The target is a NUDIX hydrolase from Bacillales, and the sequence shown may be just one domain of it.

Target sequence: MLSHIRVRAGALIMQDEALLMVKYDHPTRGVFYDFPAGGAEPGESLSETVLREAKEEANADVIVGPIAVVYEYVPQHNQKKYGSQHTLVMLFDCKLQASSVPSLPATPDPYEVDVVWLPLSQMHEVELYANIAPQLLDYVKQQRSIELIEEHTL

Starting minibinder sequence: DFFALLSSSSSDDARQVLDLYVTFLSYARLLREAAKRGNPAEAKRFARKARRSIERAADYSDDFSKELKEELEEEYRRILR

The two are predicted to dock like this:
Amino acid sequence: MLSHIRVRAGALIMQDEALLMVKYDHPTRGVFYDFPAGGAEPGESLSETVLREAKEEANADVIVGPIAVVYEYVPQHNQKKYGSQHTLVMLFDCKLQASSVPSLPATPDPYEVDVVWLPLSQMHEVELYANIAPQLLDYVKQQRSIELIEEHTL
Amino acid sequence: DFFALLSSSSSDDARQVLDLYVTFLSYARLLREAAKRGNPAEAKRFARKARRSIERAADYSDDFSKELKEELEEEYRRILR
């Protein structure tokens, strides 16, 4: 194992009171939604991870902003609900570049069926991975973000 | 191997092992399809995802991880044929 905690970085993109989400239809888990996100690769900053994952999963070209939400999954505390990997997910507040039109990639990941704008008013009506709809709505309302300080900018 | 690991695992671990194996097979297939289309960016993406599954398999057993690695090497051989 390369690390005790796997770090994932993802894009929180809001437009017209809707969040850009990836829709999955899993044979045993059913339909759920997640942000465009994934694990940091060796030599990749978290900002670079967000850029790559937004493009790969949603055809979204983004400008990466501050950290909006940090979520920790500890398998032992959740009866391994989302598997055995201790994970730290960092969601970055991103904006679409002017010409970007998100869509389902030509070759989606397994069980990825759509890329959608999910209205904030519908957040409680769907299954999210992770189940953080109240925290997402609170972030959108309060906009209390944290600046990521990158060593190379000092 | 995969079947031995399933039979010796708890029901929760067996489900996770099965899901991991199916996920790996999906990425290996997508890798082959991307290579067939001549799309190196997609091939690189799906190869990365398959390797991630190999790393996760080691959490359950070294034999499982080795089995997935051998299957990925066989997939590369099919691509290069």
């Amino acid at each position: 194992m390369l690390s005790h905690i796997r770090v994932r970085a993802g894009a929180l993109i809001m437009q017209d009171e809707a969040l850009l989400m990836v829709k999955y239809d899993h044979p045993t888990r059913g339909v759920f939604y997640d942000f465009p996100a994934g694990g940091a690769e060796p030599g990749e900053s978290l900002s670079e991870t967000v850029l790559r994952e937004a493009k790969e999963e949603a055809n979204a070209d983004v400008i990466v902003g501050p950290i909006a939400v940090v979520y920790e999954y500890v398998p032992q505390h959740n009866q391994k609900k989302y598997g055995s990997q201790h994970t730290l997910v960092m969601l970055f507040d991103c904006k679409l570049q002017a010409s970007s039109v998100p869509s389902l990639p030509a070759t989606p990941d397994p069980y990825e069926v759509d890329v959608v704008w999910l209205p904030l008013s519908q957040m409680h009506e769907v299954e999210l991975y992770a189940n953080i709809a109240p925290q997402l709505l609170d972030y959108v309302k309060q906009q209390r973000s944290i600046e990521l300080i990158e060593e190379h900018t000092l | 191997d995969f079947f031995a690991l399933l039979s010796s695992s708890s029901s929760d671990d067996a489900r996770q092992v099965l899901d991991l194996y199916v996920t790996f097979l999906s990425y290996a297939r997508l890798l082959r399809e991307a290579a067939k289309r001549g799309n190196p960016a997609e091939a690189k993406r799906f190869a990365r995802k398959a390797r991630r599954s190999i790393e996760r398999a080691a959490d359950y057993s070294d034999d499982f991880s080795k089995e997935l690695k051998e299957e990925l090497e066989e997939e590369y051989r099919r691509i290069l044929r």

Every structure and every outcome described here was computed from models and interface scoring; none was measured in an experiment.

The first candidate combined T23I on the binder's helix 2 with E42L on its helix 3, and the pair was computed to be favorable. The starting design had no dependable predicted placement on the target, so there were no old contacts to compare. In the new model, Ile23 lay against the target's Pro110 and Tyr111, while Leu42 rested on its Thr107. Swapping a polar and a charged side chain for greasy ones plausibly suits this loop, though the two mutations were not separated. Both were carried forward as the reference.

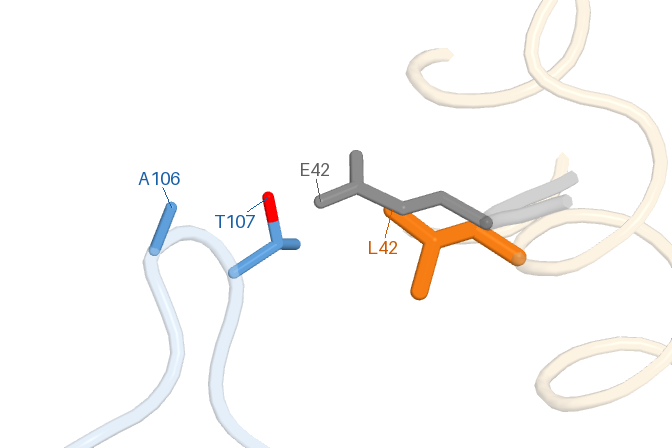
Close-up of E42L, with the old side chain in gray, the new one in orange and the target's Ala106 and Thr107 in blue. In every panel, a dashed line is a polar contact in that particular model; the description keeps to bonds found in a majority of the models.

Next came F46Y alone, on helix 3, and it was computed to be strongly unfavorable. Phe46 had been in contact with the target's Thr107; with tyrosine, the model lost any reliable placement. The two side chains differ only by a hydroxyl, so the likely problem is a polar group where a purely greasy ring had sat. The reference stayed as it was.

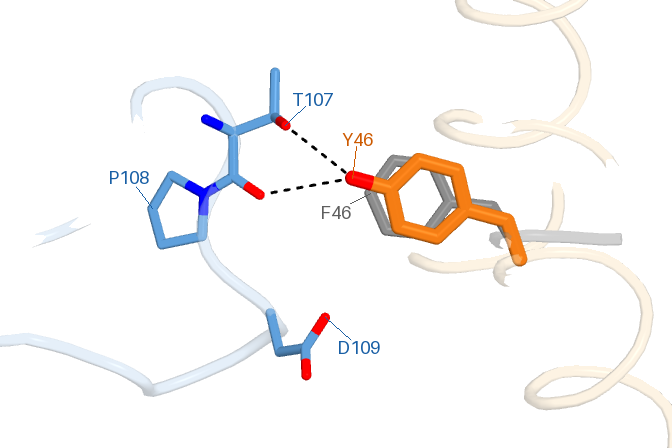
Close-up of F46Y beside the target's Thr107, Pro108 and Asp109.

The third candidate, L42M + R48E + R52E, fell far behind in the prediction. In the reference, the binder's Arg48 formed salt bridges with the target's Glu41 and Glu56, and its Arg52 hydrogen-bonded to Gln85 while lying close to the target's Arg6, a like charge. The variant had no trustworthy pose. Turning Arg48 acidic would set it against two glutamates, a probable cost, but the three mutations can't be told apart here. None was kept.

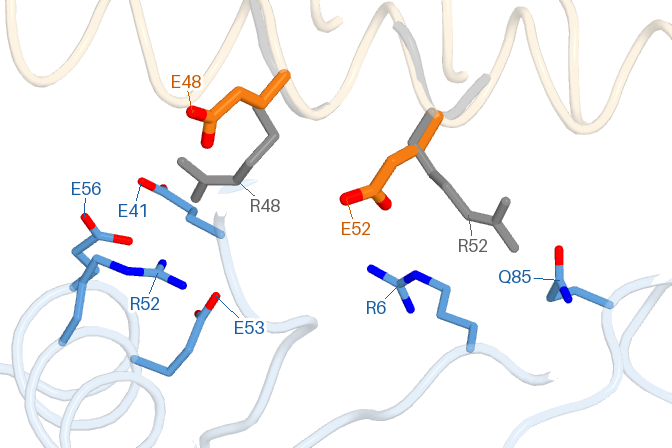
Close-up of R48E and R52E, laid onto the earlier design's pose, with the target's Arg6, Glu41, Arg52, Glu53, Glu56 and Gln85.

I23V + R45Q was also computed to be strongly unfavorable. Ile23 had touched the target's Pro110 and Tyr111, and valine is a slightly smaller version of the same greasy side chain. Arg45 had been paired with four acids: the target's Glu53, Glu56, Glu57 and Asp109. Glutamine carries no charge and can't form those salt bridges, which may be the larger loss. The reference was unchanged.

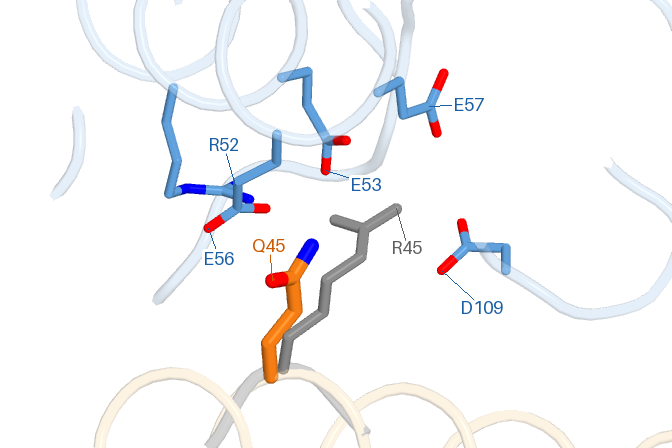
Close-up of R45Q, laid onto the earlier design's pose, with the target's Arg52, Glu53, Glu56, Glu57 and Asp109.

R45Y + F46N + D59E, all on helix 3, came out far behind in the prediction. Tyrosine gave up Arg45's positive charge next to the acidic cluster, and asparagine put a polar group in place of Phe46 at the target's Thr107. Asp59 had hydrogen-bonded to the target's Ser84, and glutamate keeps its charge but is longer. Any of the three could have contributed to the loss of a credible pose, and the candidate was dropped.

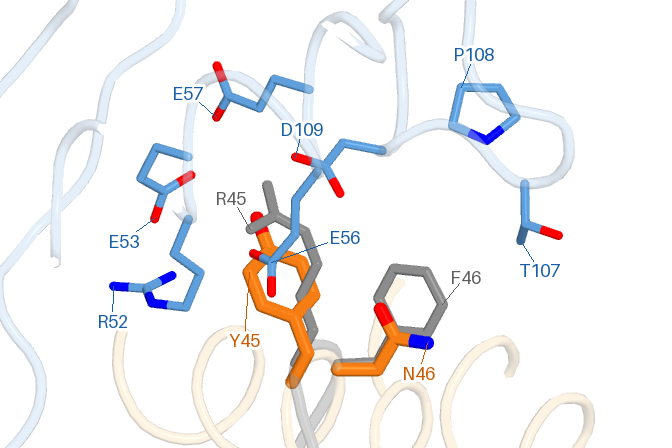
Close-up of R45Y and F46N, laid onto the earlier design's pose, with the target's Arg52, Glu53, Glu56, Glu57, Thr107, Pro108 and Asp109.

Q16Y + L42I + K49R + D59T was computed to be strongly unfavorable as well. The side chain of Gln16, on helix 2, had hydrogen-bonded to the backbone of the target's Lys80. Leu42 had touched Thr107, Asp59 had bonded to Ser84, and Lys49 had made only light contact with Glu57 and Asp109. Tyrosine is much bulkier than glutamine and may not fit as well near Lys80, but four simultaneous changes leave the cause open. The reference stood.

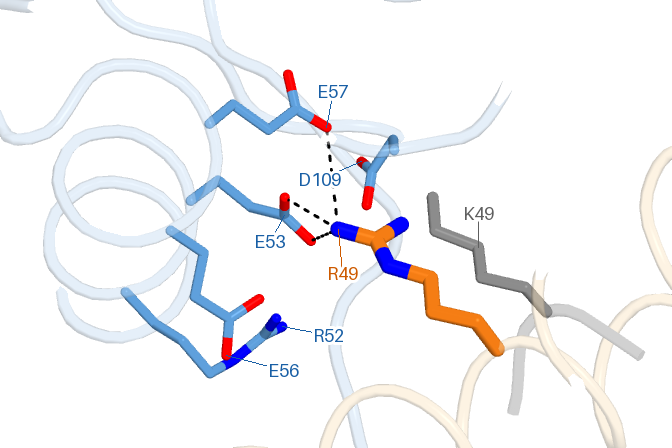
Close-up of K49R with the target's Arg52, Glu53, Glu56, Glu57 and Asp109.

K44H + D59F came out behind in the prediction, by a plain margin rather than a large one. Lys44 had no lasting contact with the target, so its replacement offers little to explain. Asp59 had hydrogen-bonded to the target's Ser84, and phenylalanine's side chain can't do that, which is a reasonable suspect. Neither mutation was retained.

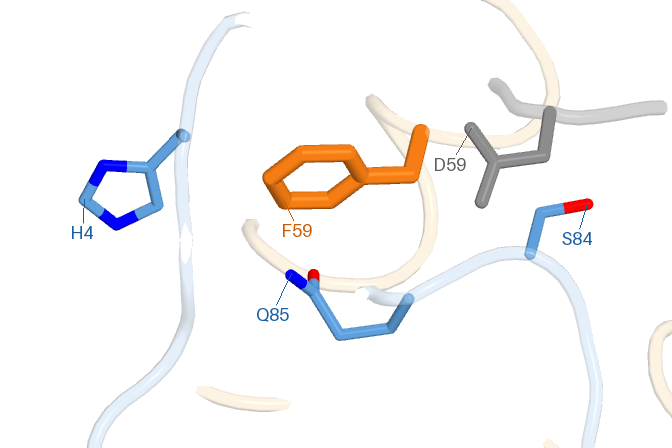
Close-up of D59F with the target's His4, Ser84 and Gln85.

S26T + K44R was computed to be strongly unfavorable. Ser26, on helix 2, had sat against the target's Pro110, while Lys44 again had no lasting partner. Threonine adds just one methyl group to serine, and K44R preserves the positive charge. With changes this mild, the contacts don't explain so large a drop. The reference remained in place.

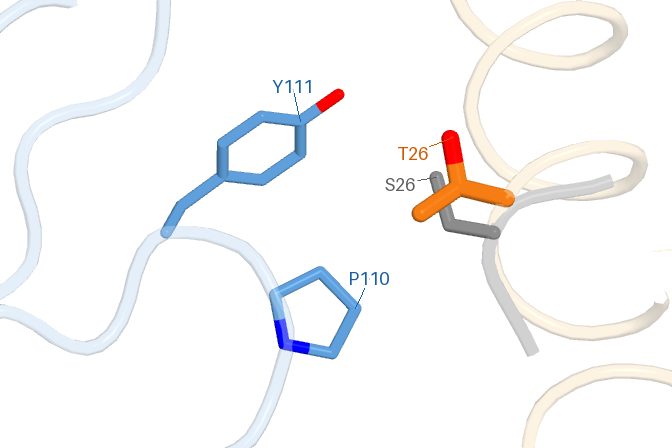
Close-up of S26T with the target's Pro110 and Tyr111.

D19N + L30R + R45Y + R52V came out far behind in the prediction. Leu30 had been in greasy contact with the target's Pro110, Arg45 had paired with the acidic cluster, and Arg52 had bonded to Gln85; Asp19 had only grazed His26 and Thr28. The set placed a charge at position 30 and removed one at 45, either of which could hurt, but no single mutation can be blamed. All four were discarded.

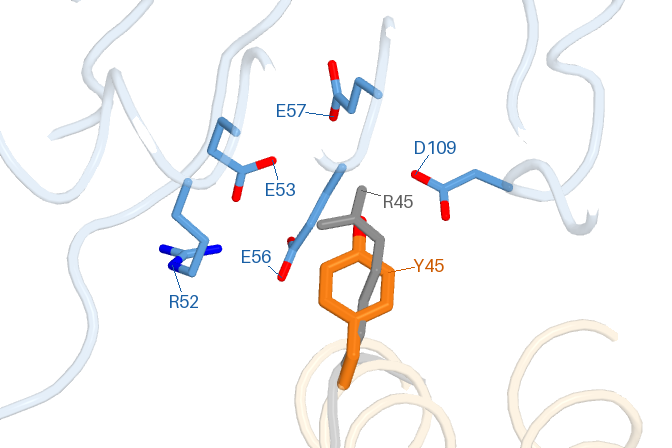
Close-up of R45Y, laid onto the earlier design's pose, with the target's Arg52, Glu53, Glu56, Glu57 and Asp109.

R15H, a single change on helix 2, was predicted to make almost no difference. Arg15 had only brushed the target's Thr28, and His15 found no steady partner. The pose shifted: the binder's Arg52 gained a salt bridge with the target's Glu41 and Tyr60 reached Ser84, but Ile23 lost Pro110 and Tyr111. Those gains and losses may roughly cancel. The reference was not replaced.

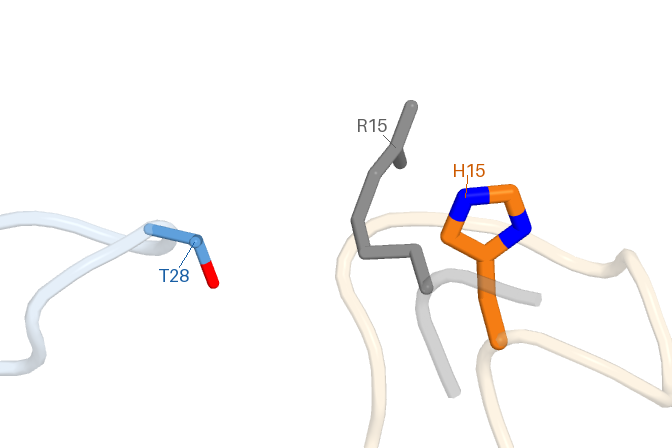
Close-up of R15H with the target's Thr28.

K44S, tried alone, was likewise computed to be close to neutral. Neither lysine nor serine had a steady contact with the target, which fits a position that contributes little. Ile23 did lose its contacts with Pro110 and Tyr111 in this model, without a clear effect on the outcome. The reference stayed put.

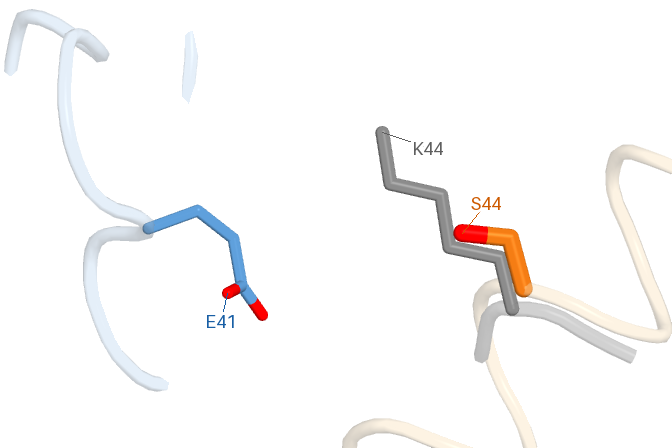
Close-up of K44S with the target's Glu41.

D12Q + S26Q + D59T was computed to be favorable. The side chain of Gln12 hydrogen-bonded to the backbone of the target's Gln79, where Asp12 had made no steady contact. Gln26 kept Ser26's contact with Pro110 and added a hydrogen bond to Tyr111, perhaps because it is longer. Thr59 still bonded to Ser84, now through its own backbone as well, and also touched Gln85. The pose shifted, and Lys49 gained a salt bridge with Glu53. Credit belongs to the set, since D59T had also appeared in a losing combination. All three became part of the reference.

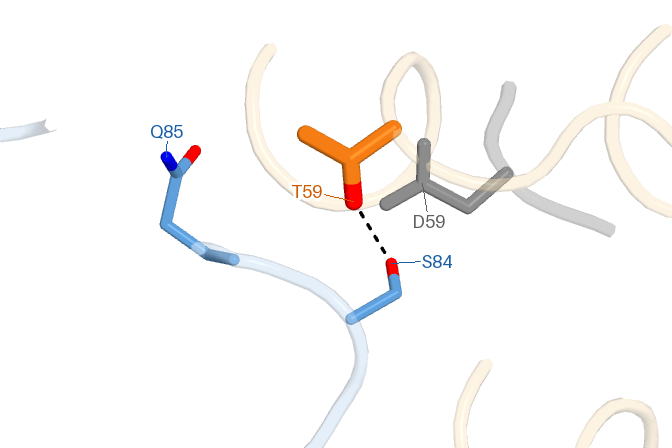
Close-up of D59T with the target's Ser84 and Gln85.

Y27R + L42E + K49R + T59S came out far behind in the prediction. Tyr27 had lain against the target's Asp109 and Pro110, Leu42 had touched Thr107 lightly, Lys49 had paired with Glu53, and Thr59 had bonded to Ser84. L42E brought a charge back to a greasy contact, a plausible weakness, but the pose was lost and the mutations can't be separated. The reference held.

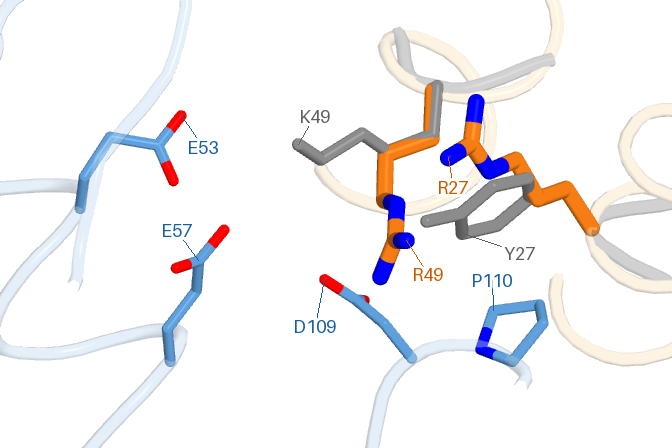
Close-up of K49R and Y27R, laid onto the earlier design's pose, with the target's Glu53, Glu57, Asp109 and Pro110.

Y27L + L42I + R45L was computed to be strongly unfavorable. Arg45 had formed salt bridges with the target's Glu56 and Asp109, and leucine can form none. Y27L also removed an aromatic ring from beside Asp109 and Pro110, while L42I only changed the shape of a greasy side chain. The lost charge is the likeliest contributor, though not an isolated one. Nothing was carried forward.

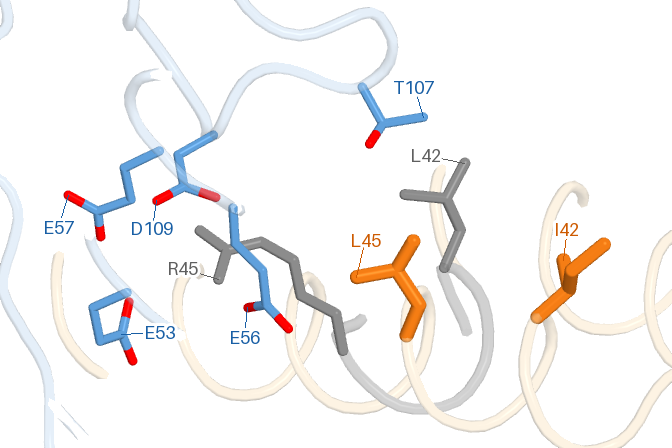
Close-up of R45L and L42I with the target's Glu53, Glu56, Glu57, Thr107 and Asp109.

Q26Y + L30D + R45Q came out far behind in the prediction. Gln26 had touched Pro110 and bonded to Tyr111, Leu30 had made slight contact with Thr107, Pro108 and Pro110, and Arg45 had paired with Glu56 and Asp109. The candidate put an acid at a greasy position and again neutralized Arg45, so at least two changes look costly. The reference survived intact.

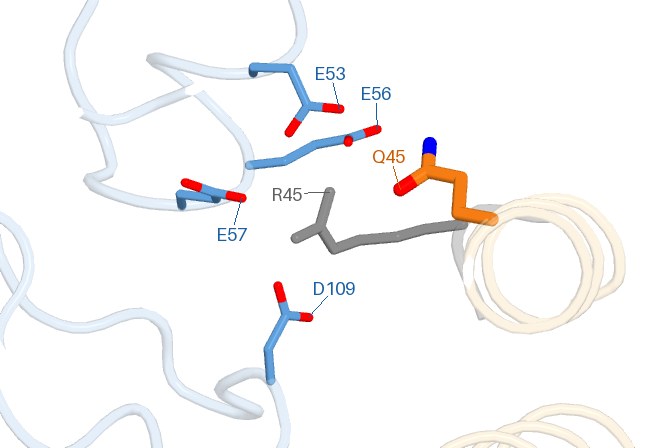
Close-up of R45Q, laid onto the earlier design's pose, with the target's Glu53, Glu56, Glu57 and Asp109.

R52D, a single mutation on helix 3, was computed to be favorable. The binder's Arg52 had sat close to the target's Arg6, positive against positive. Asp52 formed a salt bridge with Arg6 instead, although it also lay near Glu41, a like charge. Exchanging repulsion for attraction at Arg6 probably outweighed that, and the loss of Lys49's salt bridge with Glu53. R52D joined the reference.

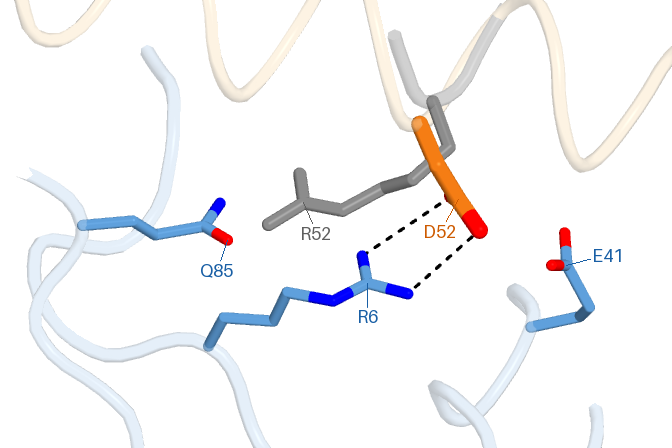
Close-up of R52D with the target's Arg6, Glu41 and Gln85.

Y60T, also alone, was computed to be strongly unfavorable. Tyr60's side chain had hydrogen-bonded to the backbone of the target's Ser84 and rested against that residue. Thr60 still touched Ser84 but lost the bond, probably because it is too short. Elsewhere, the binder's Glu55 lost its salt bridge with Arg6. Tyr60 was kept.

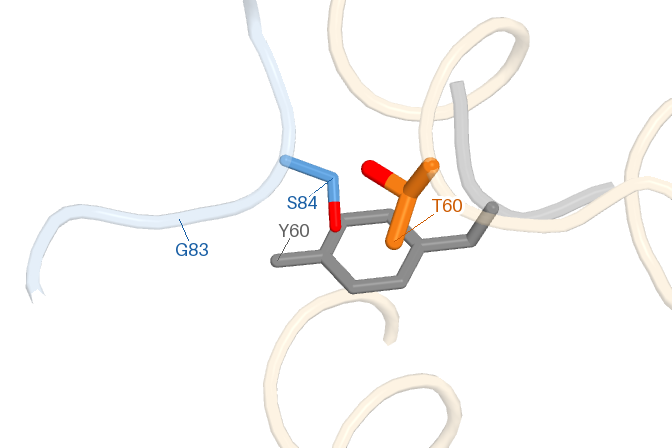
Close-up of Y60T with the target's Gly83 and Ser84.

D1S + Y27R + R56E + D62E was computed to be favorable. Arg27 formed a salt bridge with the target's Asp109 and stayed against Pro110, which Tyr27 had also touched. The binder's Arg56 had been near the target's Arg8, a like charge; Glu56 removed that clash and lay against Gln85. Positions 1 and 62 had no steady contact before or after. The two charge changes offer the likeliest explanation, though they were not tested apart. All four mutations were carried forward.

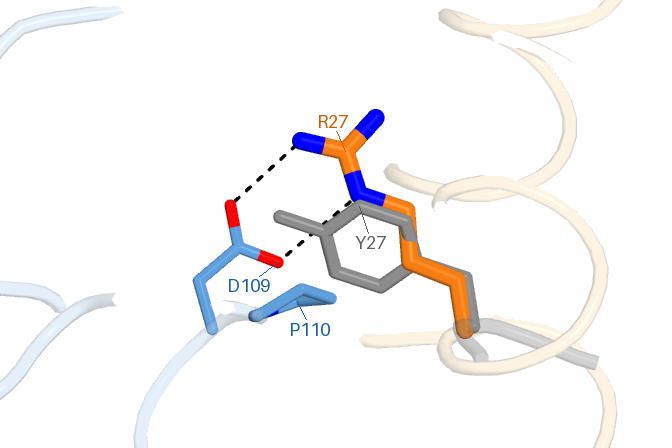
Close-up of Y27R with the target's Asp109 and Pro110.

This last candidate is the overall best, and it is predicted to be far better than the starting design, with a confident modelled interface.

Final minibinder sequence: SFFALLSSSSSQDARQVLDLYVIFLQRARLLREAAKRGNPALAKRFARKARDSIEEAATYSEDFSKELKEELEEEYRRILR

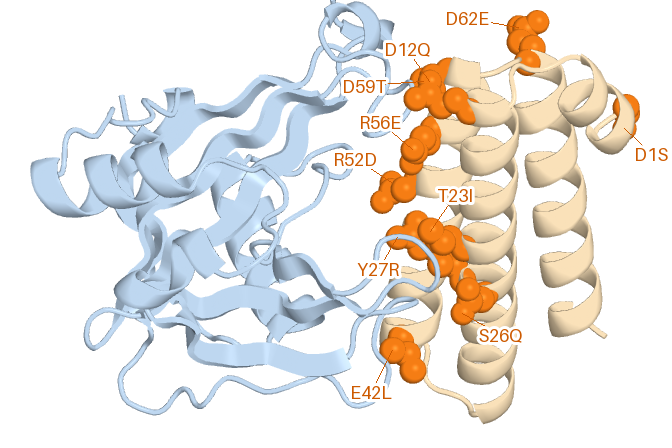
The whole final complex, with the target in pale blue, the binder in pale orange and the side chains that differ from the start as orange spheres.

The predictions favor a binder that meets this target with two helices, each matched to its surroundings. On helix 2, Gln12 and Gln16 reach the backbone of the target's Gln79 and Lys80, and Asp13 pairs with Lys80. Further along, Ile23 and Gln26 meet Pro110 and Tyr111, and Arg27 pairs with Asp109. Arginine at 27 appeared in both a losing and a winning set, so its value may depend on its company.

On helix 3, Leu42 and Phe46 supply the greasy contacts at Thr107. Phe46 has the clearer support, since adding a single hydroxyl was predicted to be very costly; the alternatives to Leu42 lost only in combinations. Arg45, Arg48 and Lys49 face the target's acids. Every replacement of Arg45 removed its charge and lost, though always alongside other mutations. Near Arg6 the preference reverses: Asp52, supported by a single-mutation test, and Glu55 provide negative charge. At the far end, Thr59 and Tyr60 hold Ser84, and Tyr60 also has single-mutation support.

What the predictions advise against is polar groups at Phe46, loss of positive charge facing the target's glutamates, and positive charge beside Arg6. Positions 15 and 44 look tolerant, as single changes there made little difference.